The target is an archaeal Nmd3 N-terminal domain-containing protein, or possibly one domain of it: MAELTVPHSDYFEGVLQLRGGTDEIRTWIVKRVKKDGKALITKIKKVRNGHDFYFSDQHYLQSFGKKLKQTFPGVLKASRKLHTQHRVTSKILYRVNVLFKPIPFRKEQIITLRGDKVKLLAFGQTAQIQYEKSGKKKNISLEQLMTARS

The starting binder is a nanobody, numbered sequentially along its chain: QVQLVESGGSLVQPGGSLRLSCAASGRTDSISQMGWFRQAPGKEREFVAAILIGFGYTNYADSAKGRFTLSRDNTKNTVYLQMNSLKPDDTAVYYCAASETVTLELWGGDIDYWGQGTQVTVSS

A model of the two together, with the target as the first chain:
Amino acid sequence: MAELTVPHSDYFEGVLQLRGGTDEIRTWIVKRVKKDGKALITKIKKVRNGHDFYFSDQHYLQSFGKKLKQTFPGVLKASRKLHTQHRVTSKILYRVNVLFKPIPFRKEQIITLRGDKVKLLAFGQTAQIQYEKSGKKKNISLEQLMTARS
Amino acid sequence: QVQLVESGGSLVQPGGSLRLSCAASGRTDSISQMGWFRQAPGKEREFVAAILIGFGYTNYADSAKGRFTLSRDNTKNTVYLQMNSLKPDDTAVYYCAASETVTLELWGGDIDYWGQGTQVTVSS
């Protein structure tokens, strides 16, 4: 197993923006990155509704985001922004941002979706809900589920 | 501001044990990491162990693994360093450290708050 060189804490190529989440998810992120041994999290910042994880390798971060979504149900969005132009080489440098919002609800939880009480029966890549009044079942996107109130 | 107060340093024989504690007070809600560094005479201050608040993750220096255990009292903003199987090489001033930012490997330069230190001496 190759040992990674530890970069300075200010070095990063991308940010995983976790919004929401649990101790389980945060612990999983740190342990998985260490286990994979392909990149480092050089620092973690606590923000109002989550944490920002600074990654040493942008390509690893992109693949890691996909694995994170496969492991925990949630909404994933990735983007790349121009960061700077290298002064010596004129090379354009980019930063990768991966936003992940895990589902904050539990199976069987009663939530309010667009004013209706619904029971969350299951979720994975989509969510299955049951309207309390009618008993009708429906599959909705995780993006729609994220608009619900508990 | 955050204040850190260490206690528990003393003289022990090789093979002995000590428990250090560090209590944080003040605006502790901004603290994301707490842990310990040490500085032996004539050496640079070095990382020992840190716990990431809000994570189930504790990081240890190679010299501490297997012998030292860092734990946190979730209700009191206090961390403890249980040191077992102490060696003369463990003789140092132990400093409690806290930061608003977590850095997993080389975080000495990112420390926001330091305690005054507690002396641990391991000798016969």
């Amino acid at each position: 197993m190759a040992e990674l060189t530890v970069p300075h804490s200010d070095y990063f190529e991308g940010v995983l923006q976790l919004r929401g989440g649990t101790d389980e998810i945060r612990t999983w992120i740190v342990k998985r990155v260490k286990k994979d041994g392909k990149a480092l999290i050089t620092k973690i910042k606590k923000v109002r509704n989550g944490h920002d994880f600074y990654f040493s390798d942008q390509h690893y971060l992109q693949s890691f985001g996909k694995k994170l979504k496969q492991t925990f149900p949630g909404v994933l969005k990735a983007s790349r922004k121009l960061h700077t132009q290298h002064r010596v080489t004129s090379k354009i440098l980019y930063r990768v941002n991966v936003l992940f919002k895990p589902i904050p609800f539990r199976k069987e939880q009663i939530i309010t979706l667009r004013g209706d009480k619904v029971k969350l029966l299951a979720f994975g890549q989509t969510a299955q809900i049951q309207y309390e009044k009618s008993g009708k079942k429906k599959n909705i996107s995780l993006e729609q589920l994220m608009t619900a109130r508990s | 501001q955050v204040q850190l107060v260490e206690s528990g340093g003393s003289l022990v024989q090789p093979g002995g044990s000590l428990r250090l504690s560090c209590a944080a007070s003040g605006r502790t809600d901004s603290i994301s990491q707490m842990g310990w560094f040490r500085q032996a005479p004539g050496k640079e201050r070095e990382f020992v162990a840190a716990i990431l608040i809000g994570f189930g993750y504790t990081n240890y220096a190679d010299s501490a693994k297997g012998r030292f255990t860092l734990s946190r009292d979730n209700t009191k903003n206090t961390v403890y360093l249980q040191m077992n199987s102490l060696k003369p090489d463990d003789t140092a001033v132990y400093y409690c450290a806290a930061s608003e930012t977590v850095t997993l490997e080389l975080w000495g330069g990112d420390i926001d708050y330091w305690g005054q230190g507690t002396q641990v001496t391991v000798s016969s």

All structures and binding outcomes here are predictions from computed models, not measurements.

Trial 1. In the binder's CDR2, F55 rests against target R26, V30, I44, H51 and F53, spanning helix and strands. What does F55→P do?

Prediction: Affinity falls sharply, and the model cannot place the binder reliably. Proline probably fills too little of this site and constrains the loop. The starting design remains the template, the best so far.

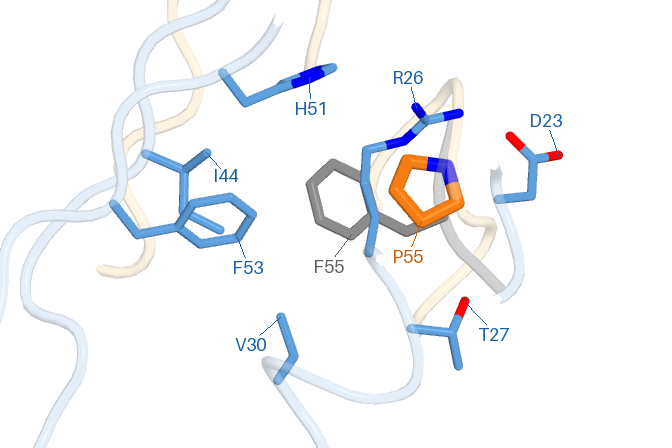
F55→P is overlaid on the template's pose near target R26, V30 and F53, with the old side chain gray, the new one orange and target residues blue. In every panel, a dashed line is a polar contact in that particular model; only those that persist from model to model count as bonds in the text.

Trial 2. What about F55→I, which offers the same target residues a branched hydrocarbon in place of the ring?

Prediction: The variant scores far below the template, with an uncertain pose. Hydrophobicity alone seems insufficient, and the ring's reach and flat shape may matter.

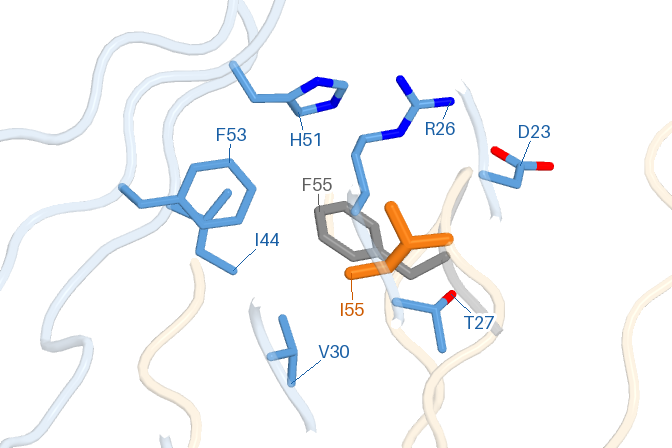
F55→I is shown with target R26, V30, I44, H51 and F53.

Trial 3. Binder G56 hydrogen-bonds through the backbone to target T27. In CDR3, V102 pairs backbones with target I44 and leans on it, D110 hydrogen-bonds to target S9 near the like-charged D10, and I111 has no steady partner. How do G56→A, V102→I, D110→G and I111→V fare together?

Prediction: They destabilize the modelled complex. With no dependable pose, the loss cannot be traced to any one mutation.

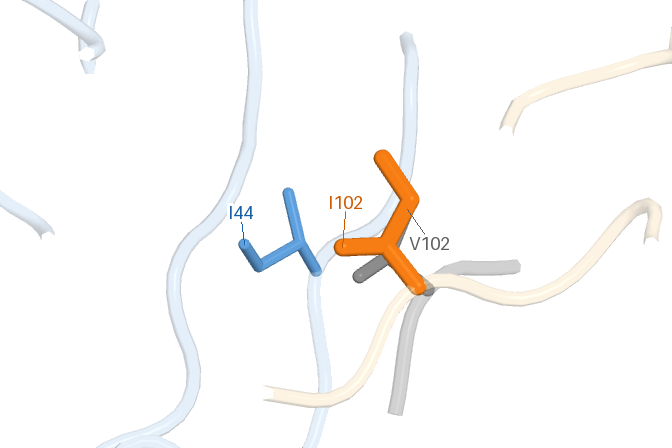
V102→I is shown beside target I44.

Trial 4. CDR2's L52 makes no steady contact, F55 occupies its site between helix and strands, and Y57 lies on target V30 and K31 while hydrogen-bonding to K34. CDR3's E105 touches target V6. What follows from L52→I, F55→D, Y57→N and E105→N?

Prediction: Computed affinity decreases steeply, and the binder's placement is unresolved. Replacing aromatic rings with short polar groups plausibly sacrifices nonpolar contact, though no mutation is tested alone.

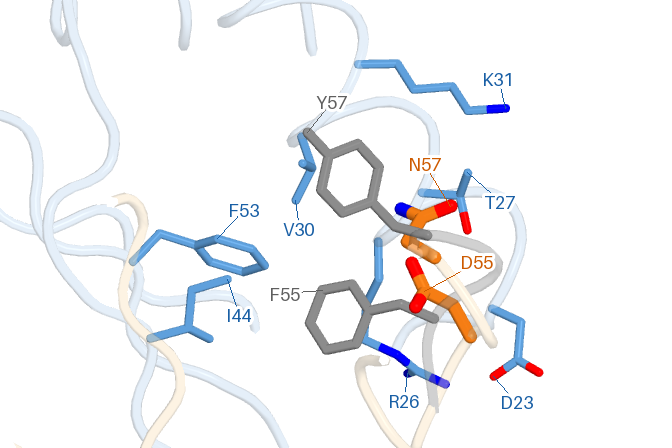
F55→D and Y57→N are overlaid on the template's pose near target V30, K31 and F53.

Trial 5. Binder G56 has no side chain, only its backbone hydrogen bond to T27 on the target helix. What happens with G56→S?

Prediction: The variant is expected to bind more tightly and becomes the template. S56 keeps the T27 bond and adds backbone and side-chain hydrogen bonds to target D23. A small hydroxyl donor suits that carboxylate, which likely explains the gain.

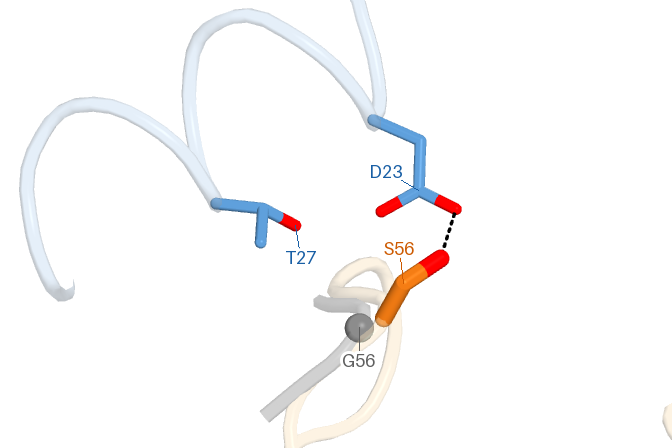
G56→S is shown with target D23 and T27.

Trial 6. Binder F55 and Y57 both touch the helix at target V30, V102 pairs with target I44, and D110 sits near target D10. What is the effect of F55→P, Y57→N, V102→A and D110→E?

Prediction: The design scores far below the template and has no trustworthy pose. F55→P was very costly alone and may be enough to explain this.

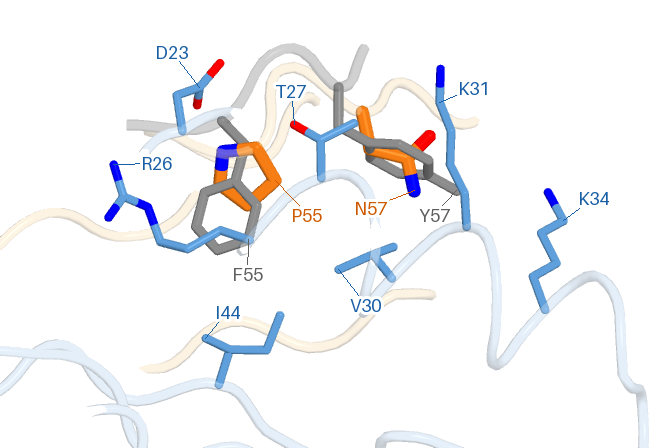
F55→P and Y57→N are shown with target R26, V30, K31 and K34.

Trial 7. S32, in the binder's CDR1, only grazes target K46. How does S32→E compare?

Prediction: Modelled affinity falls, so serine stays. E32 lies against K46 without forming a salt bridge, so opposite charges in proximity are no guarantee of a gain. The contacts do not explain the loss.

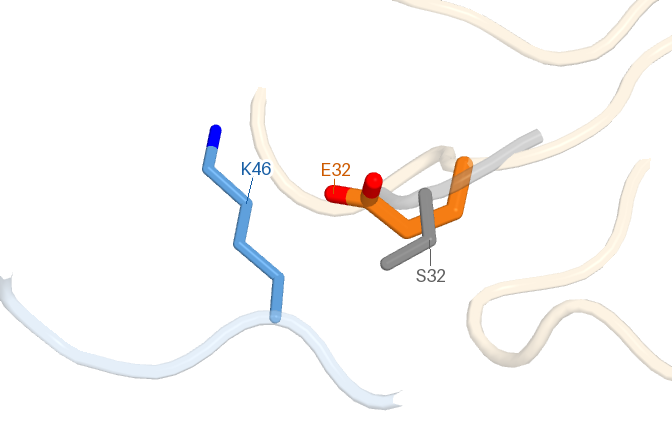
S32→E is shown beside target K46.

Trial 8. CDR1's D29 also skims target K46, while binder F55, V102 and D110 retain their target neighbours, including F53, I44 and D10 respectively. What comes of D29→Y, F55→Y, V102→W and D110→R?

Prediction: The set is predicted to destabilize the complex severely, leaving the pose in doubt. Larger side chains may crowd positions 55 and 102, but their separate effects are unknown.

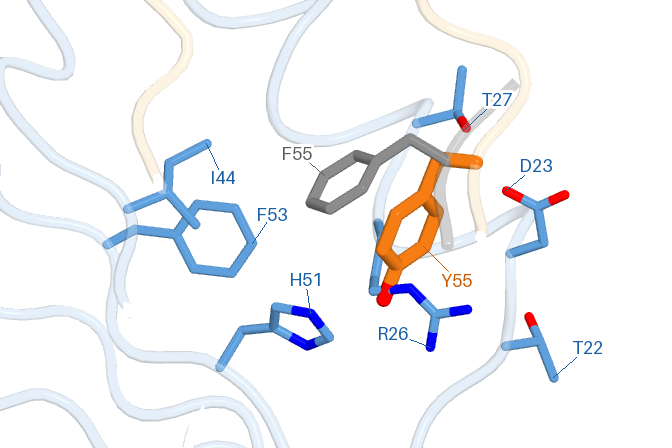
F55→Y is overlaid on the template's pose near target R26, I44, H51 and F53.

Trial 9. In the current template, CDR3's T103 just brushes T42 on the target strand. What does T103→Y change?

Prediction: Computed affinity rises sharply, and this becomes the template. Y103 settles against target K43. Lysine has a long hydrocarbon stem, and a broad ring probably covers it better than threonine can.

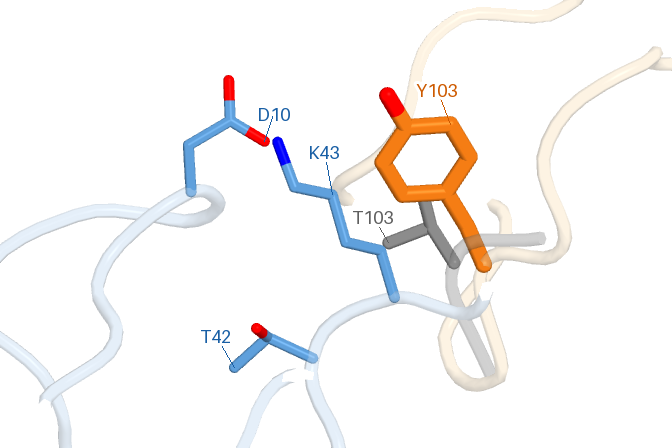
T103→Y is shown with target D10, T42 and K43.

Trial 10. Binder L52 lightly touches target I44, G54 makes a backbone hydrogen bond to target R26, T101 meets target K43, and G108 has no steady partner. How do L52→F, G54→L, T101→A and G108→L perform?

Prediction: The variant is expected to bind much more weakly, and its position is uncertain. Added bulk in CDR2 or reduced contact with K43 could contribute, but neither is isolated.

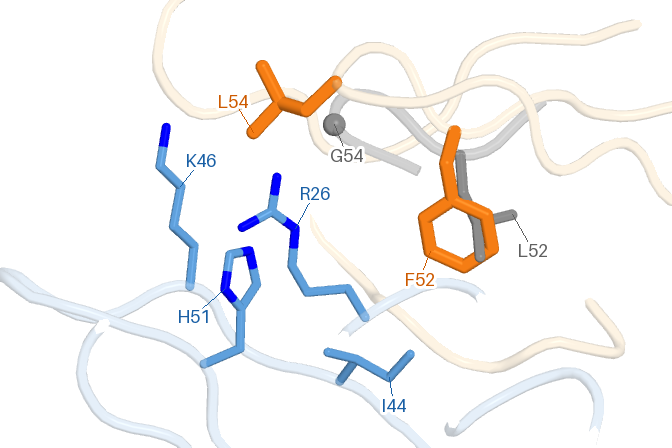
G54→L and L52→F are overlaid on the template's pose near target R26, I44, K46 and H51.

Trial 11. Binder V102 meets target I44 through both backbone and side chain, next to target K45 and K46. What does V102→D do here?

Prediction: Modelled affinity decreases greatly, with no reliable pose. Despite the nearby lysines, this position seems to need a nonpolar group against I44. Aspartate is costly to bury and generally a poor strand former.

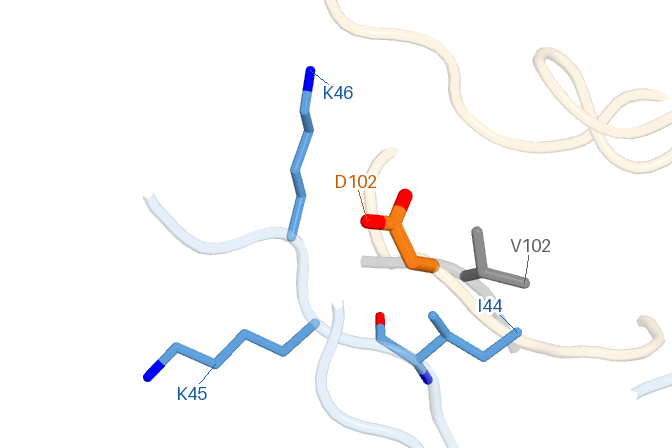
V102→D is shown with target I44, K45 and K46.

Trial 12. Binder Y57 covers V30 and K31 on the target helix. What is the result of Y57→L?

Prediction: It scores below the template, so tyrosine is retained. L57 touches target T27, V30 and K31, and binder L104 gains contact with target I44, but binder S56 loses its hydrogen bonds to D23. The ring may help hold CDR2 where those bonds can form.

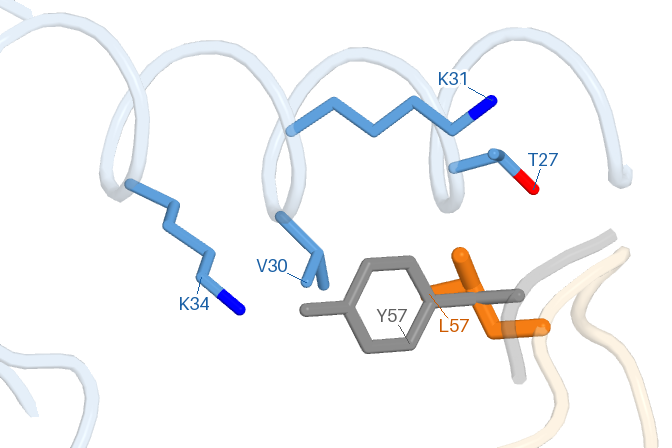
Y57→L is shown with target T27, V30, K31 and K34.

Trial 13. Binder G54 bonds to target R26, S56 to D23 and T27, and V102 to I44, while Y103 lies along K43. What do G54→Q, S56→H, V102→A and Y103→N bring?

Prediction: Computed affinity falls steeply. Q54 adds a hydrogen bond to target H51, and A102 still pairs with I44. H56 bonds to D23 but loses serine's backbone bonds, although binder F55 picks one up to T27. N103 trades the K43 contact for a bond to the target's T42 backbone. Losing tyrosine probably contributes, given its earlier benefit.

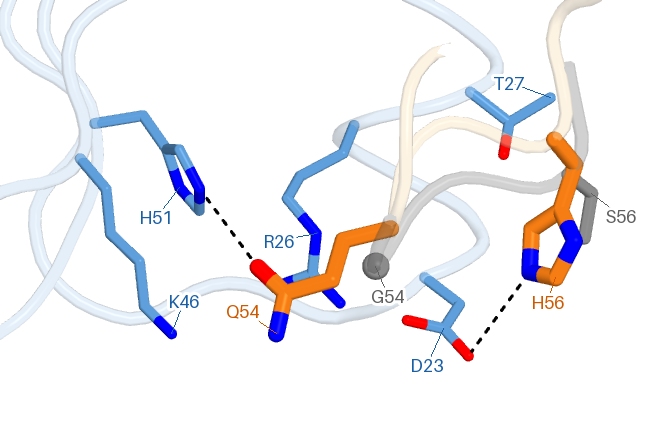
S56→H and G54→Q are shown with target D23, R26, T27 and H51.

Trial 14. Binder G54 and V102 hold backbone bonds to target R26 and I44 respectively, while CDR3's L106 and G109 have no steady contacts. Where do G54→D, V102→I, L106→N and G109→K leave the design?

Prediction: Together they stabilize the modelled complex, and all pass into the template. D54 keeps the R26 bond and gains a salt bridge to target K46, I102 preserves the I44 contacts, and N106 and K109 remain unengaged. The salt bridge is a plausible cause, but the credit belongs to the set.

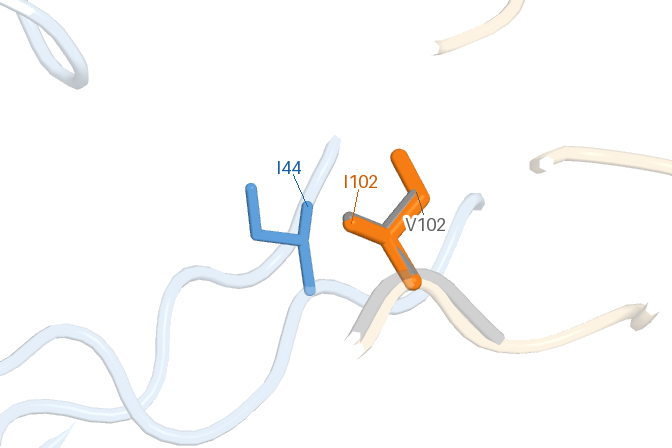
V102→I is shown next to target I44.

Trial 15. CDR3's L104 nestles against target V30 and I41. What happens with L104→R?

Prediction: The variant is expected to bind far more weakly and is dropped. R104 gives up those contacts and sits near the positive target K34. Lost hydrophobic contact and charge repulsion likely outweigh a regained hydrogen bond between binder Y57 and K34.

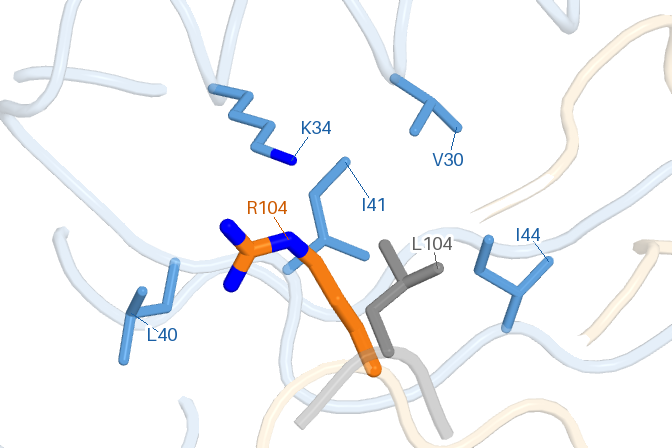
L104→R is shown with target V30, K34 and I41.

Trial 16. Binder D54 engages target R26 and K46, S56 bonds to D23 and T27, I102 pairs with I44, and Y103 covers K43. How do D54→E, S56→A, I102→L and Y103→R fare?

Prediction: The design scores far below the template. E54 and L102 keep their partners. R103 still touches K43, forms a salt bridge with target D10 and bonds to the target backbone at S9 and T42, while binder Y57 bonds to K34. However, A56 loses D23, and binder E105 loses its contact with target L40. The new polar links may not repay these losses and the missing ring.

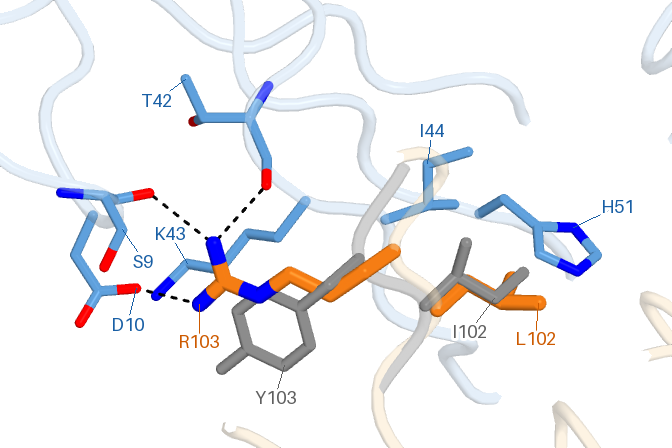
Y103→R and I102→L are shown with target S9, D10, T42, K43 and I44.

The best design comes from trial 14 and carries G54→D, G56→S, V102→I, T103→Y, L106→N and G109→K. Its interface is modelled confidently, and it is predicted to bind far more tightly than the start.

Its sequence is: QVQLVESGGSLVQPGGSLRLSCAASGRTDSISQMGWFRQAPGKEREFVAAILIDFSYTNYADSAKGRFTLSRDNTKNTVYLQMNSLKPDDTAVYYCAASETIYLENWGKDIDYWGQGTQVTVSS

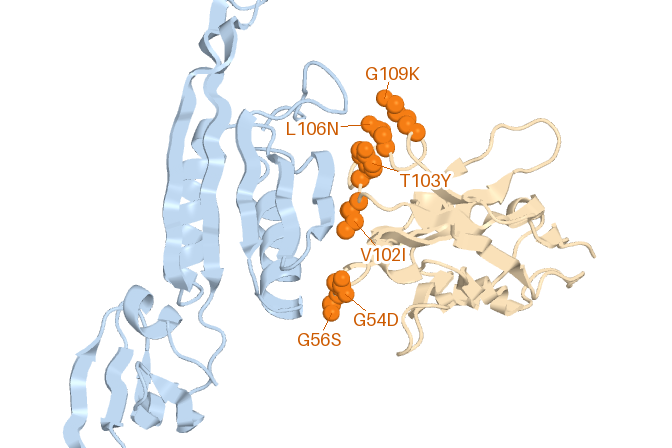
The final complex shows the target in pale blue and the binder in pale orange, with side chains that differ from the start as orange spheres.

Against the target's helix, the predictions favor a CDR2 with phenylalanine at 55, reaching from R26 and V30 across to I44, H51 and F53. They favor serine at 56 to hydrogen-bond with D23, and tyrosine at 57 over V30 and K31. Aspartate at 54 can pair with target K46, though its benefit is seen only in combination.

Along the target's strand, they favor a CDR3 with valine or isoleucine at 102, paired with I44, and tyrosine at 103, joining T101 against K43. Leucine at 104 supplies nonpolar contact with V30 and I41.

The predictions argue against proline or isoleucine at binder position 55, leucine at 57, glutamate at 32, aspartate at 102 and arginine at 104. Overall, they favor adding polar bonds around the aromatic and hydrophobic contacts while keeping those contacts intact.